# Shaping a minibinder for a DUF541 domain-containing protein

The target, from a Terrabacteria group DUF541 domain-containing protein: MKLQDALDMRGRLTVQRRNSASELVETIQVNNSIVLSGRDLVAKLFINEPIDPISHVAVGTGNAPVAAANAALASEVFRKAINPVDPSQHITTTDTDKRRVMITAELDFAEANAALTEAGLFNADTGGVMYNRVVFPPINKTADFKLTLIWEIIF

The starting 78-residue minibinder: SNGLTEEEKREIIQELISKFPLIVPFISQVVGMVARSFREENGGKLTEEDKKKLAELFKELYEEQKAKLEKAIEEVLQ

Predicted starting complex, target first:
């Protein structure tokens, strides 16, 4: 292990496309970064409010580059409650003795049909605090498919 | 020992120490997501057993990260 790998936190978003028969037809992997890791953000969380947990994933069609000051998606089109987090299934250990936290959500056939280019984690169903944002090449969501968003944070 | 100058050792240790406070709020987020899920299963309330499980989870994750910090500092100081 490199000395600077200790206490590192990394994220990864996987998008799975499923057809009407629930068959997996495509998997797209996108790396991300943790927006919540700044000193100023930590100070605000400790001083000003109870920390509501991550509860929603949002998707959008904006493509502005990811920046540390991002507080929202560039063009949000849909927000979905995350699936329950079961520690026995969603908090696991990697082959390199790091912890993996898995956050999942599904966009159903009628939801978020657009050329999706961004996603983010939020602690509210509207507004709230954005934990993370990723930007990716367009993923065309149509009513012919469901998308499963699998957000892994490894630490 | 590990080929680092004393200044390089100090810089690496300061970097490690500066990261640790950022992990605690994240652990709280993880435990919070589990707590939310327990509440959804119990009509909005946490049982005493759930509270114990949440406290144990926090301690487990925190102590693992603290041990990683301690090991990394030991390796720099060799």
């Amino acid at each position: 292990m490199k000395l600077q790998d200790a206490l590192d936190m990394r994220g990864r978003l996987t998008v799975q496309r499923r057809n009407s028969a629930s068959e997996l037809v495509e998997t797209i992997q996108v790396n991300n970064s943790i927006v919540l890791s700044g000193r100023d953000l930590v100070a605000k969380l400790f001083i000003n409010e109870p920390i509501d947990p991550i509860s929603h994933v949002a998707v959008g069609t904006g493509n502005a580059p990811v920046a540390a000051a991002n507080a929202a998606l560039a063009s949000e089109v849909f927000r979905k409650a995350i699936n329950p987090v079961d520690p026995s299934q969603h908090i696991t250990t990697t082959d390199t003795d790091k912890r993996r936290v898995m956050i999942t959500a599904e966009l159903d056939f009628a939801e978020a049909n657009a050329a999706l280019t961004e996603a983010g984690l939020f602690n509210a169903d509207t507004g709230g605090v954005m934990y993370n944002r990723v930007v990716f090449p367009p993923i065309n969501k149509t009513a012919d498919f469901k998308l499963t968003l699998i957000w892994e944070i490894i630490f | 020992s590990n080929g680092l100058t004393e200044e390089e050792k100090r810089e690496i240790i300061q970097e490690l120490i500066s990261k640790f406070p950022l992990i605690v709020p994240f652990i709280s987020q993880v435990v919070g997501m589990v707590a939310r899920s327990f509440r959804e299963e119990n009509g909005g309330k946490l049982t005493e057993e759930d509270k114990k499980k949440l406290a144990e989870l926090f301690k487990e994750l925190y102590e693992e990260q603290k041990a990683k910090l301690e090991k990394a500092i030991e390796e720099v100081l060799q």

The target site combines hydrophobic strand residues (I91, V101, I103, I153, F155) with nearby loops, helical residues such as L41 and V42, and the charged R99. The binder meets it with two helices. Every effect on binding described here is inferred by computation, as is every structure; none is measured.

Each candidate is built from and compared with the template, the best design so far. Its changes carry forward only if it becomes the template.

## 1. L4Y and L22M

What happens with tyrosine in the binder's opening loop and methionine in helix 1?

Result: The pair is predicted to boost binding, and this candidate becomes the template. Y4 rests against target L3, which leucine only grazed. Position 22 trades target V42 for G38 and R39, and binder I23 gains target F155. Neither change can be credited alone.

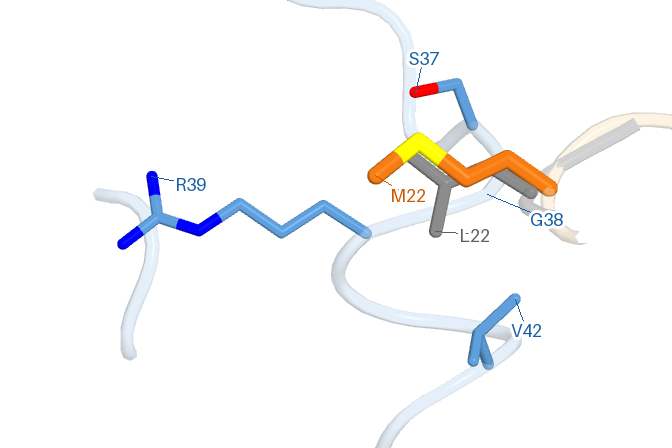
L22M beside target S37, G38, R39 and V42, with the old side chain gray, the new one orange and target residues blue. Only one of the repeated predictions is pictured each time, with dashes for its possible hydrogen bonds; the description keeps to bonds found in a majority of the models.

## 2. Q65T

How does threonine compare with this helix 2 glutamine?

Result: Q65T is predicted to diminish binding sharply. Q65 lies against target F155, whereas the candidate cannot be placed reliably. Shorter, branched threonine may lack the reach or suit the helix less well.

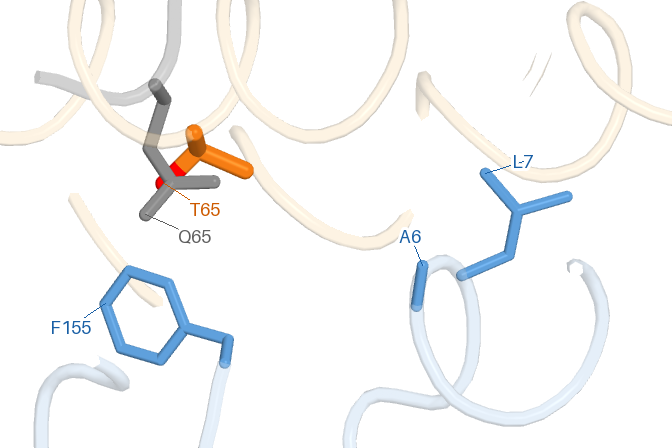
Q65T near target A6, L7 and F155.

## 3. L61F and K68Q

What if helix 2 gains a ring and loses a charge?

Result: Together they greatly diminish predicted binding. Binder L61 normally touches target R99, and K68 hydrogen-bonds to the target's D97 backbone. The candidate's placement is uncertain, and either change could be responsible.

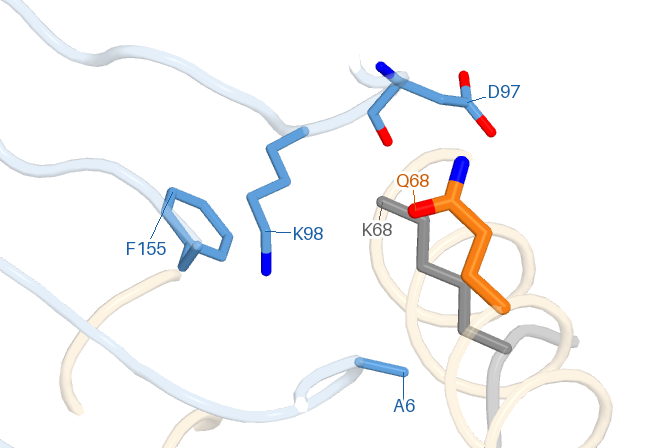
K68Q overlaid on the template's pose, near target A6, D97, K98 and F155.

## 4. K68R

Does the kind of positive side chain matter here?

Result: Predicted binding is about the same, so the template stays. Arginine keeps the bond to target D97, adds one to the F155 backbone and reaches A6 and L7. Binder I23 loses target F155, which may offset these gains.

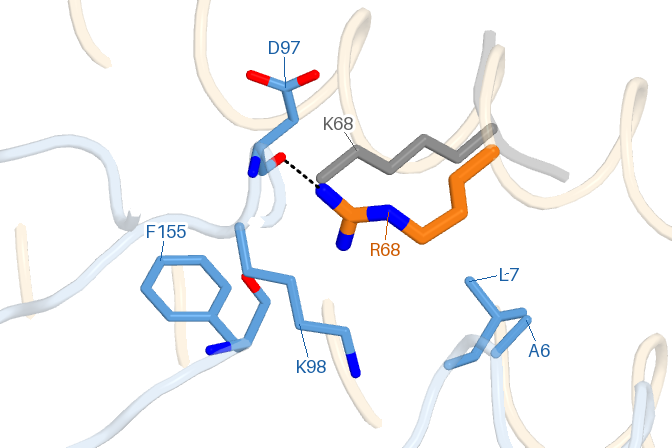
K68R among target A6, L7, D97, K98 and F155.

## 5. K19M and V30M

What do two methionines do in helix 1?

Result: They are predicted to diminish binding severely, leaving no dependable model of the complex. Methionine cannot reproduce K19's salt bridge to target D8, and it may crowd target I91 and V101, where compact V30 sits.

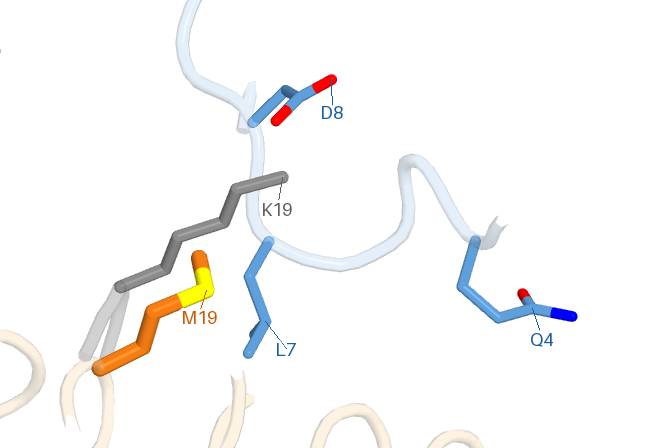
K19M overlaid on the template's pose, near target Q4, L7 and D8.

## 6. L16T and M33I

How does helix 1 respond to side chains that branch near the backbone?

Result: This pair is predicted to diminish binding. I33 keeps target I54 and V85 but loses I82 and I103, suggesting that methionine's reach matters. Position 16 only skims the target either way. Elsewhere, some contacts form while others lapse, including binder V30's with target I91.

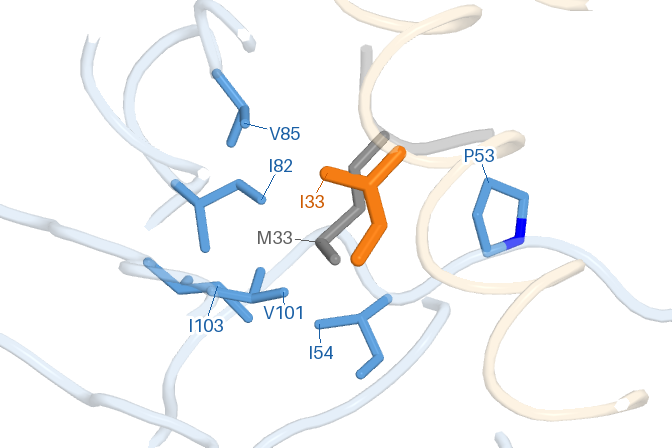
M33I with target I54, I82, V85 and I103.

## 7. L61M

What follows from exchanging one hydrophobic side chain for another in helix 2?

Result: L61M alone is predicted to diminish binding greatly. Leucine sits against target R99, but with methionine no convincing arrangement emerges. Leucine's shape probably matters beyond its hydrophobicity.

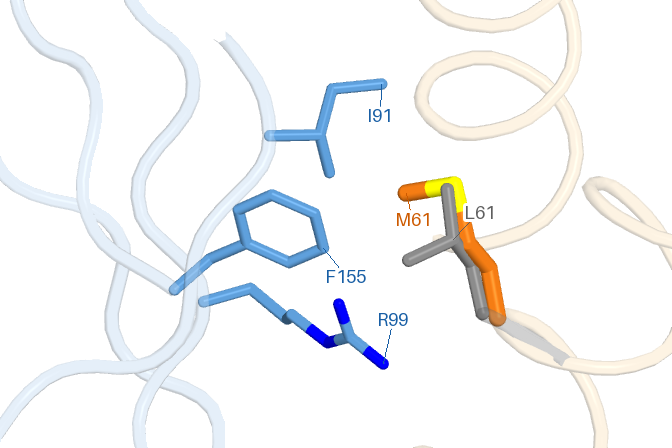
L61M overlaid on the template's pose, near target I91, R99 and F155.

## 8. P25A

What if alanine replaces this helix 1 proline?

Result: P25A is predicted to boost binding and joins L4Y and L22M in the template. Alanine keeps target L41 but loses L45, so the contacts do not explain the gain. Restoring the backbone hydrogen-bond donor that proline lacks may steady the helix.

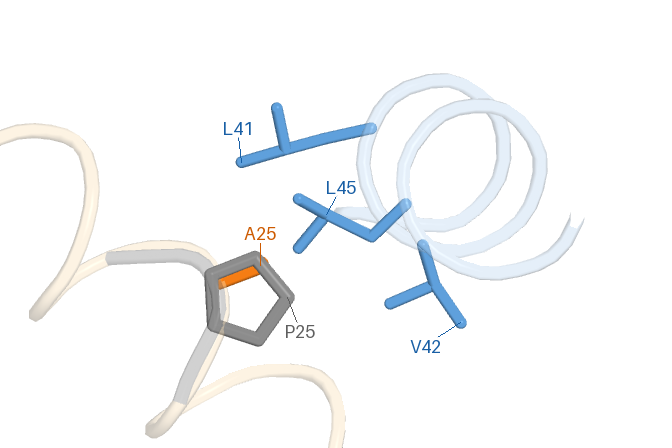
P25A beside target L41, V42 and L45.

## 9. I23H and M33N

How do polar side chains fare at these hydrophobic helix 1 positions?

Result: They are predicted to diminish binding steeply. H23 bonds to the target's L7 backbone and meets M9, but loses F155. N33 touches only target P53, giving up I54, I82, V85 and I103, and binder V34, R36 and S37 also lose contacts. Asparagine seems poorly matched to that hydrophobic patch, though its effect is not isolated.

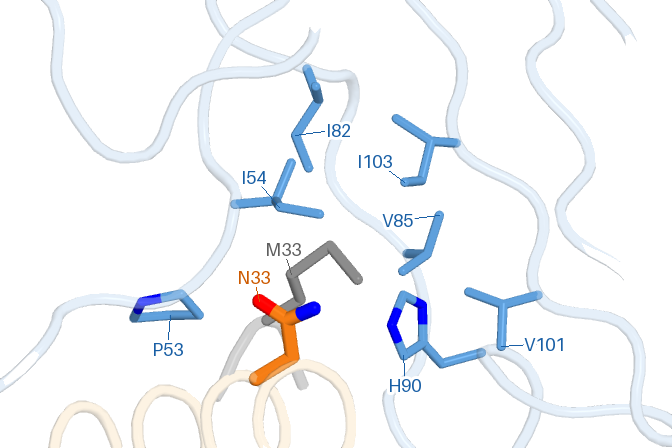
M33N with target P53, I54, I82, V85 and I103.

## 10. Q29R and E64D

What comes of a longer side chain in helix 1 and a shorter one in helix 2?

Result: The combination strongly diminishes predicted binding, and its docking is unresolved. Arginine may not fit where Q29 hydrogen-bonds to the backbone of target D52 and I54. Aspartate may be too short to keep E64's salt bridge with target R99.

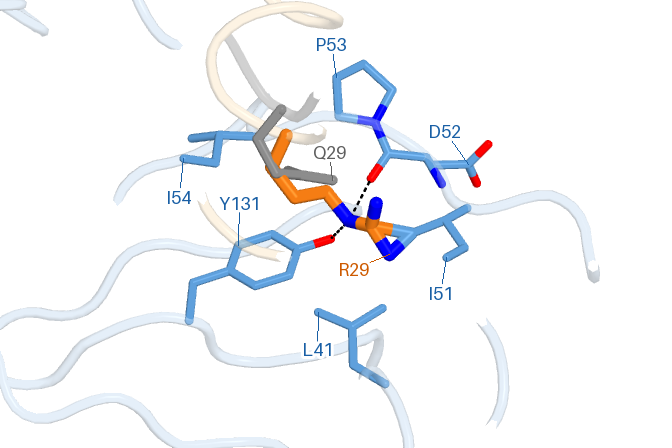
Q29R near target L41, D52, P53, I54 and Y131.

## 11. K19E and K68N

What happens when each helix gives up a lysine?

Result: These changes are predicted to diminish binding. The salt bridge to target D8 and the bond to its D97 backbone disappear, and both new residues merely brush the target, although binder Y4 gains target M1. E19 may also repel target D8.

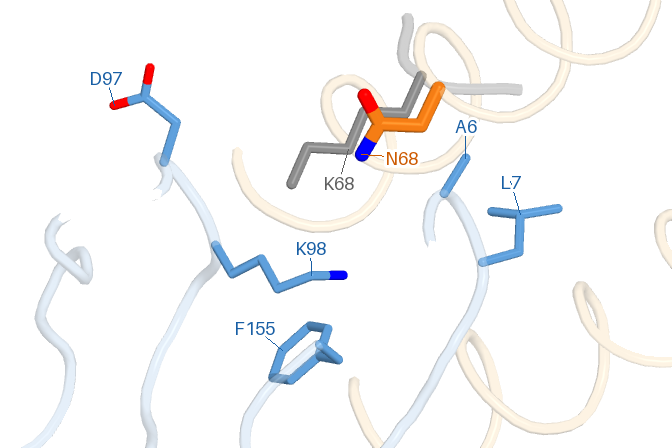
K68N near target A6, L7, D97, K98 and F155.

## 12. V34K and L61P

What about lysine in helix 1 with proline in helix 2?

Result: The pair is predicted to diminish binding drastically, with no trustworthy placement. Lysine brings charge where V34 meets nonpolar target V85 and P87. Proline removes the leucine beside target R99 and may distort the helix.

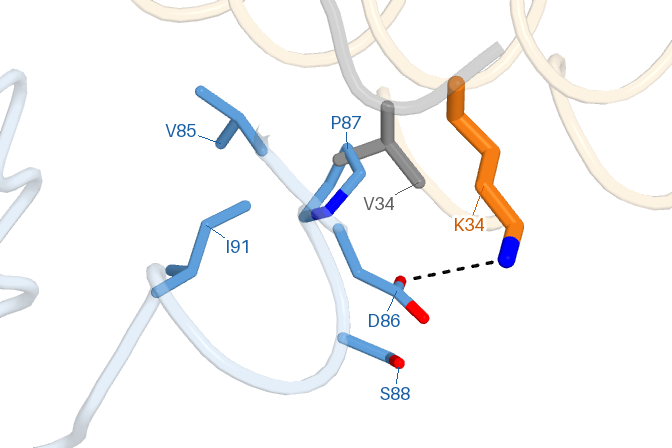
V34K near target V85, D86, P87, S88 and I91.

## 13. V30N

How does asparagine compare with the similarly sized valine in helix 1?

Result: V30N is predicted to diminish binding heavily. Valine nestles against target I91 and V101, whereas the candidate finds no clear seat. Burying a polar amide against those hydrocarbons is probably costly.

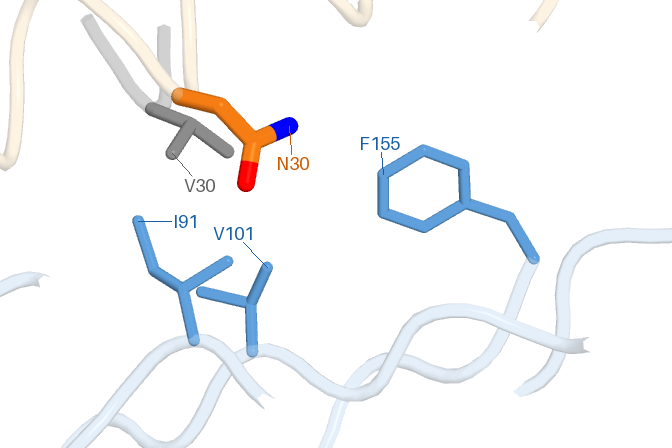
V30N overlaid on the template's pose, near target I91, V101 and F155.

## 14. I12L

Does moving a side-chain branch early in helix 1 matter?

Result: Predicted binding is essentially unchanged, and the template keeps I12. Neither residue contacts the target consistently, which likely explains the tolerance.

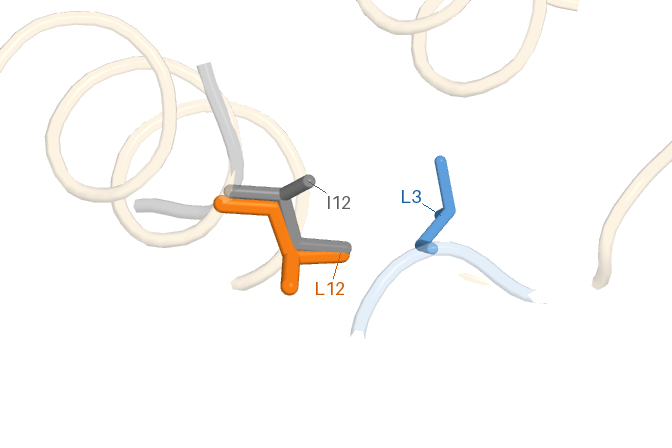
I12L with target L3.

## 15. P21M

What does methionine do in place of this helix 1 proline?

Result: Predicted binding holds level, so P21 stays. Methionine retains target V42 and adds F46, while binder I23 gains target M9. These extra contacts bring no evident benefit.

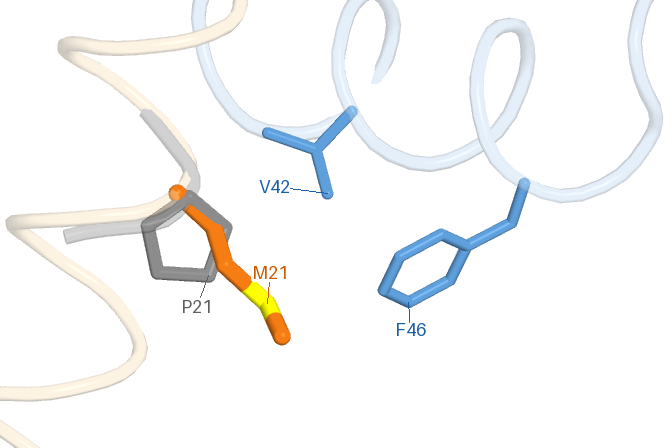
P21M beside target V42 and F46.

## 16. E6P

What if proline enters near the start of helix 1?

Result: E6P leaves predicted binding much the same and is not kept. Neither residue holds a target contact, though binder K19 gains a bond to the target's A6 backbone. Proline is often tolerated in a helix's first turn, which may apply here.

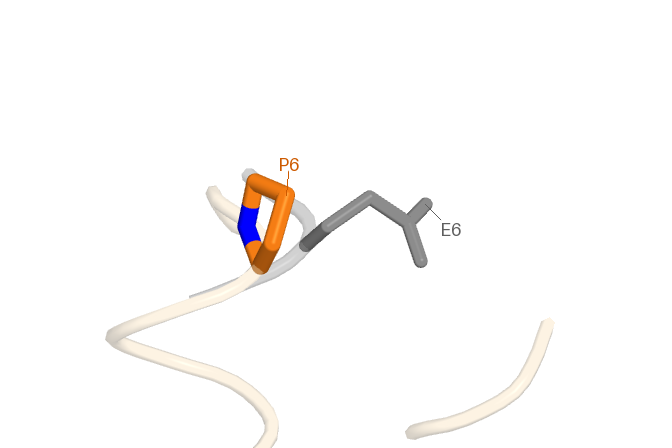
E6P, with no target residue close enough to draw.

## 17. I27K and E60Q

What follows when helix 1 gains a charge and helix 2 loses one?

Result: They are predicted to diminish binding greatly, leaving the binder's position uncertain. Lysine puts charge where I27 meets target F155, and glutamine cannot form E60's salt bridge with target R99. Either could account for the drop.

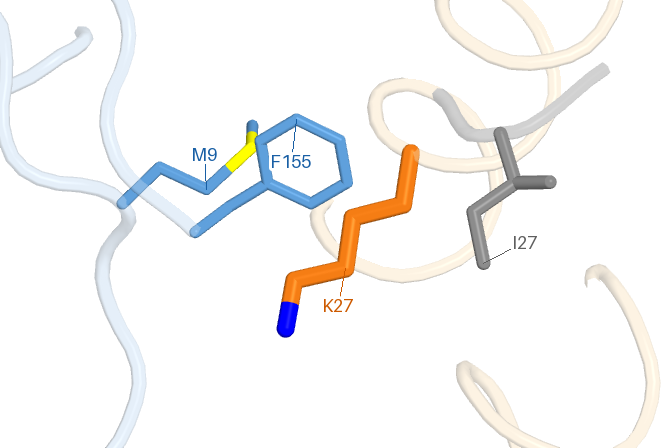
I27K near target M9 and F155.

## What this target wants

The best design overall carries L4Y, L22M and P25A: SNGYTEEEKREIIQELISKFPMIVAFISQVVGMVARSFREENGGKLTEEDKKKLAELFKELYEEQKAKLEKAIEEVLQ

Together, these changes are predicted to boost binding greatly over the start, and the complex is modelled with confidence.

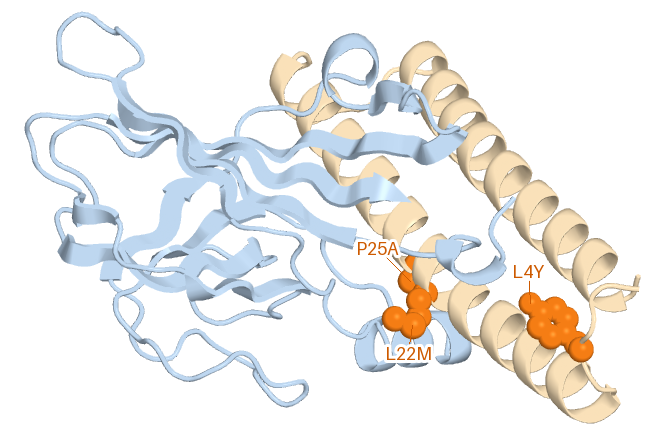
The final complex, with the target pale blue, the binder pale orange and side chains that differ from the start as orange spheres.

The predictions favor a hydrophobic face on binder helix 1: I23, F26 and I27 around target F155, compact V30 against target I91 and V101, long M33 reaching target I82 and I103, and V34 beside target P87. On helix 2, they favor leucine at 61 and glutamine at 65. Alanine is preferred to proline at 25, while Y4 and M22 are supported only as a pair.

Polar contacts border this face. Binder K19 pairs with target D8, binder E60 and E64 pair with target R99, and Q29 and a lysine or arginine at 68 hydrogen-bond to the target's backbone. Much of the support for these comes from paired changes, so individual contributions remain uncertain.

The predictions disfavor polar or charged residues on the hydrophobic face, loss of the bordering polar contacts, and even mild-looking changes at binder positions 61 and 65. Extra contacts alone do not ensure a predicted boost.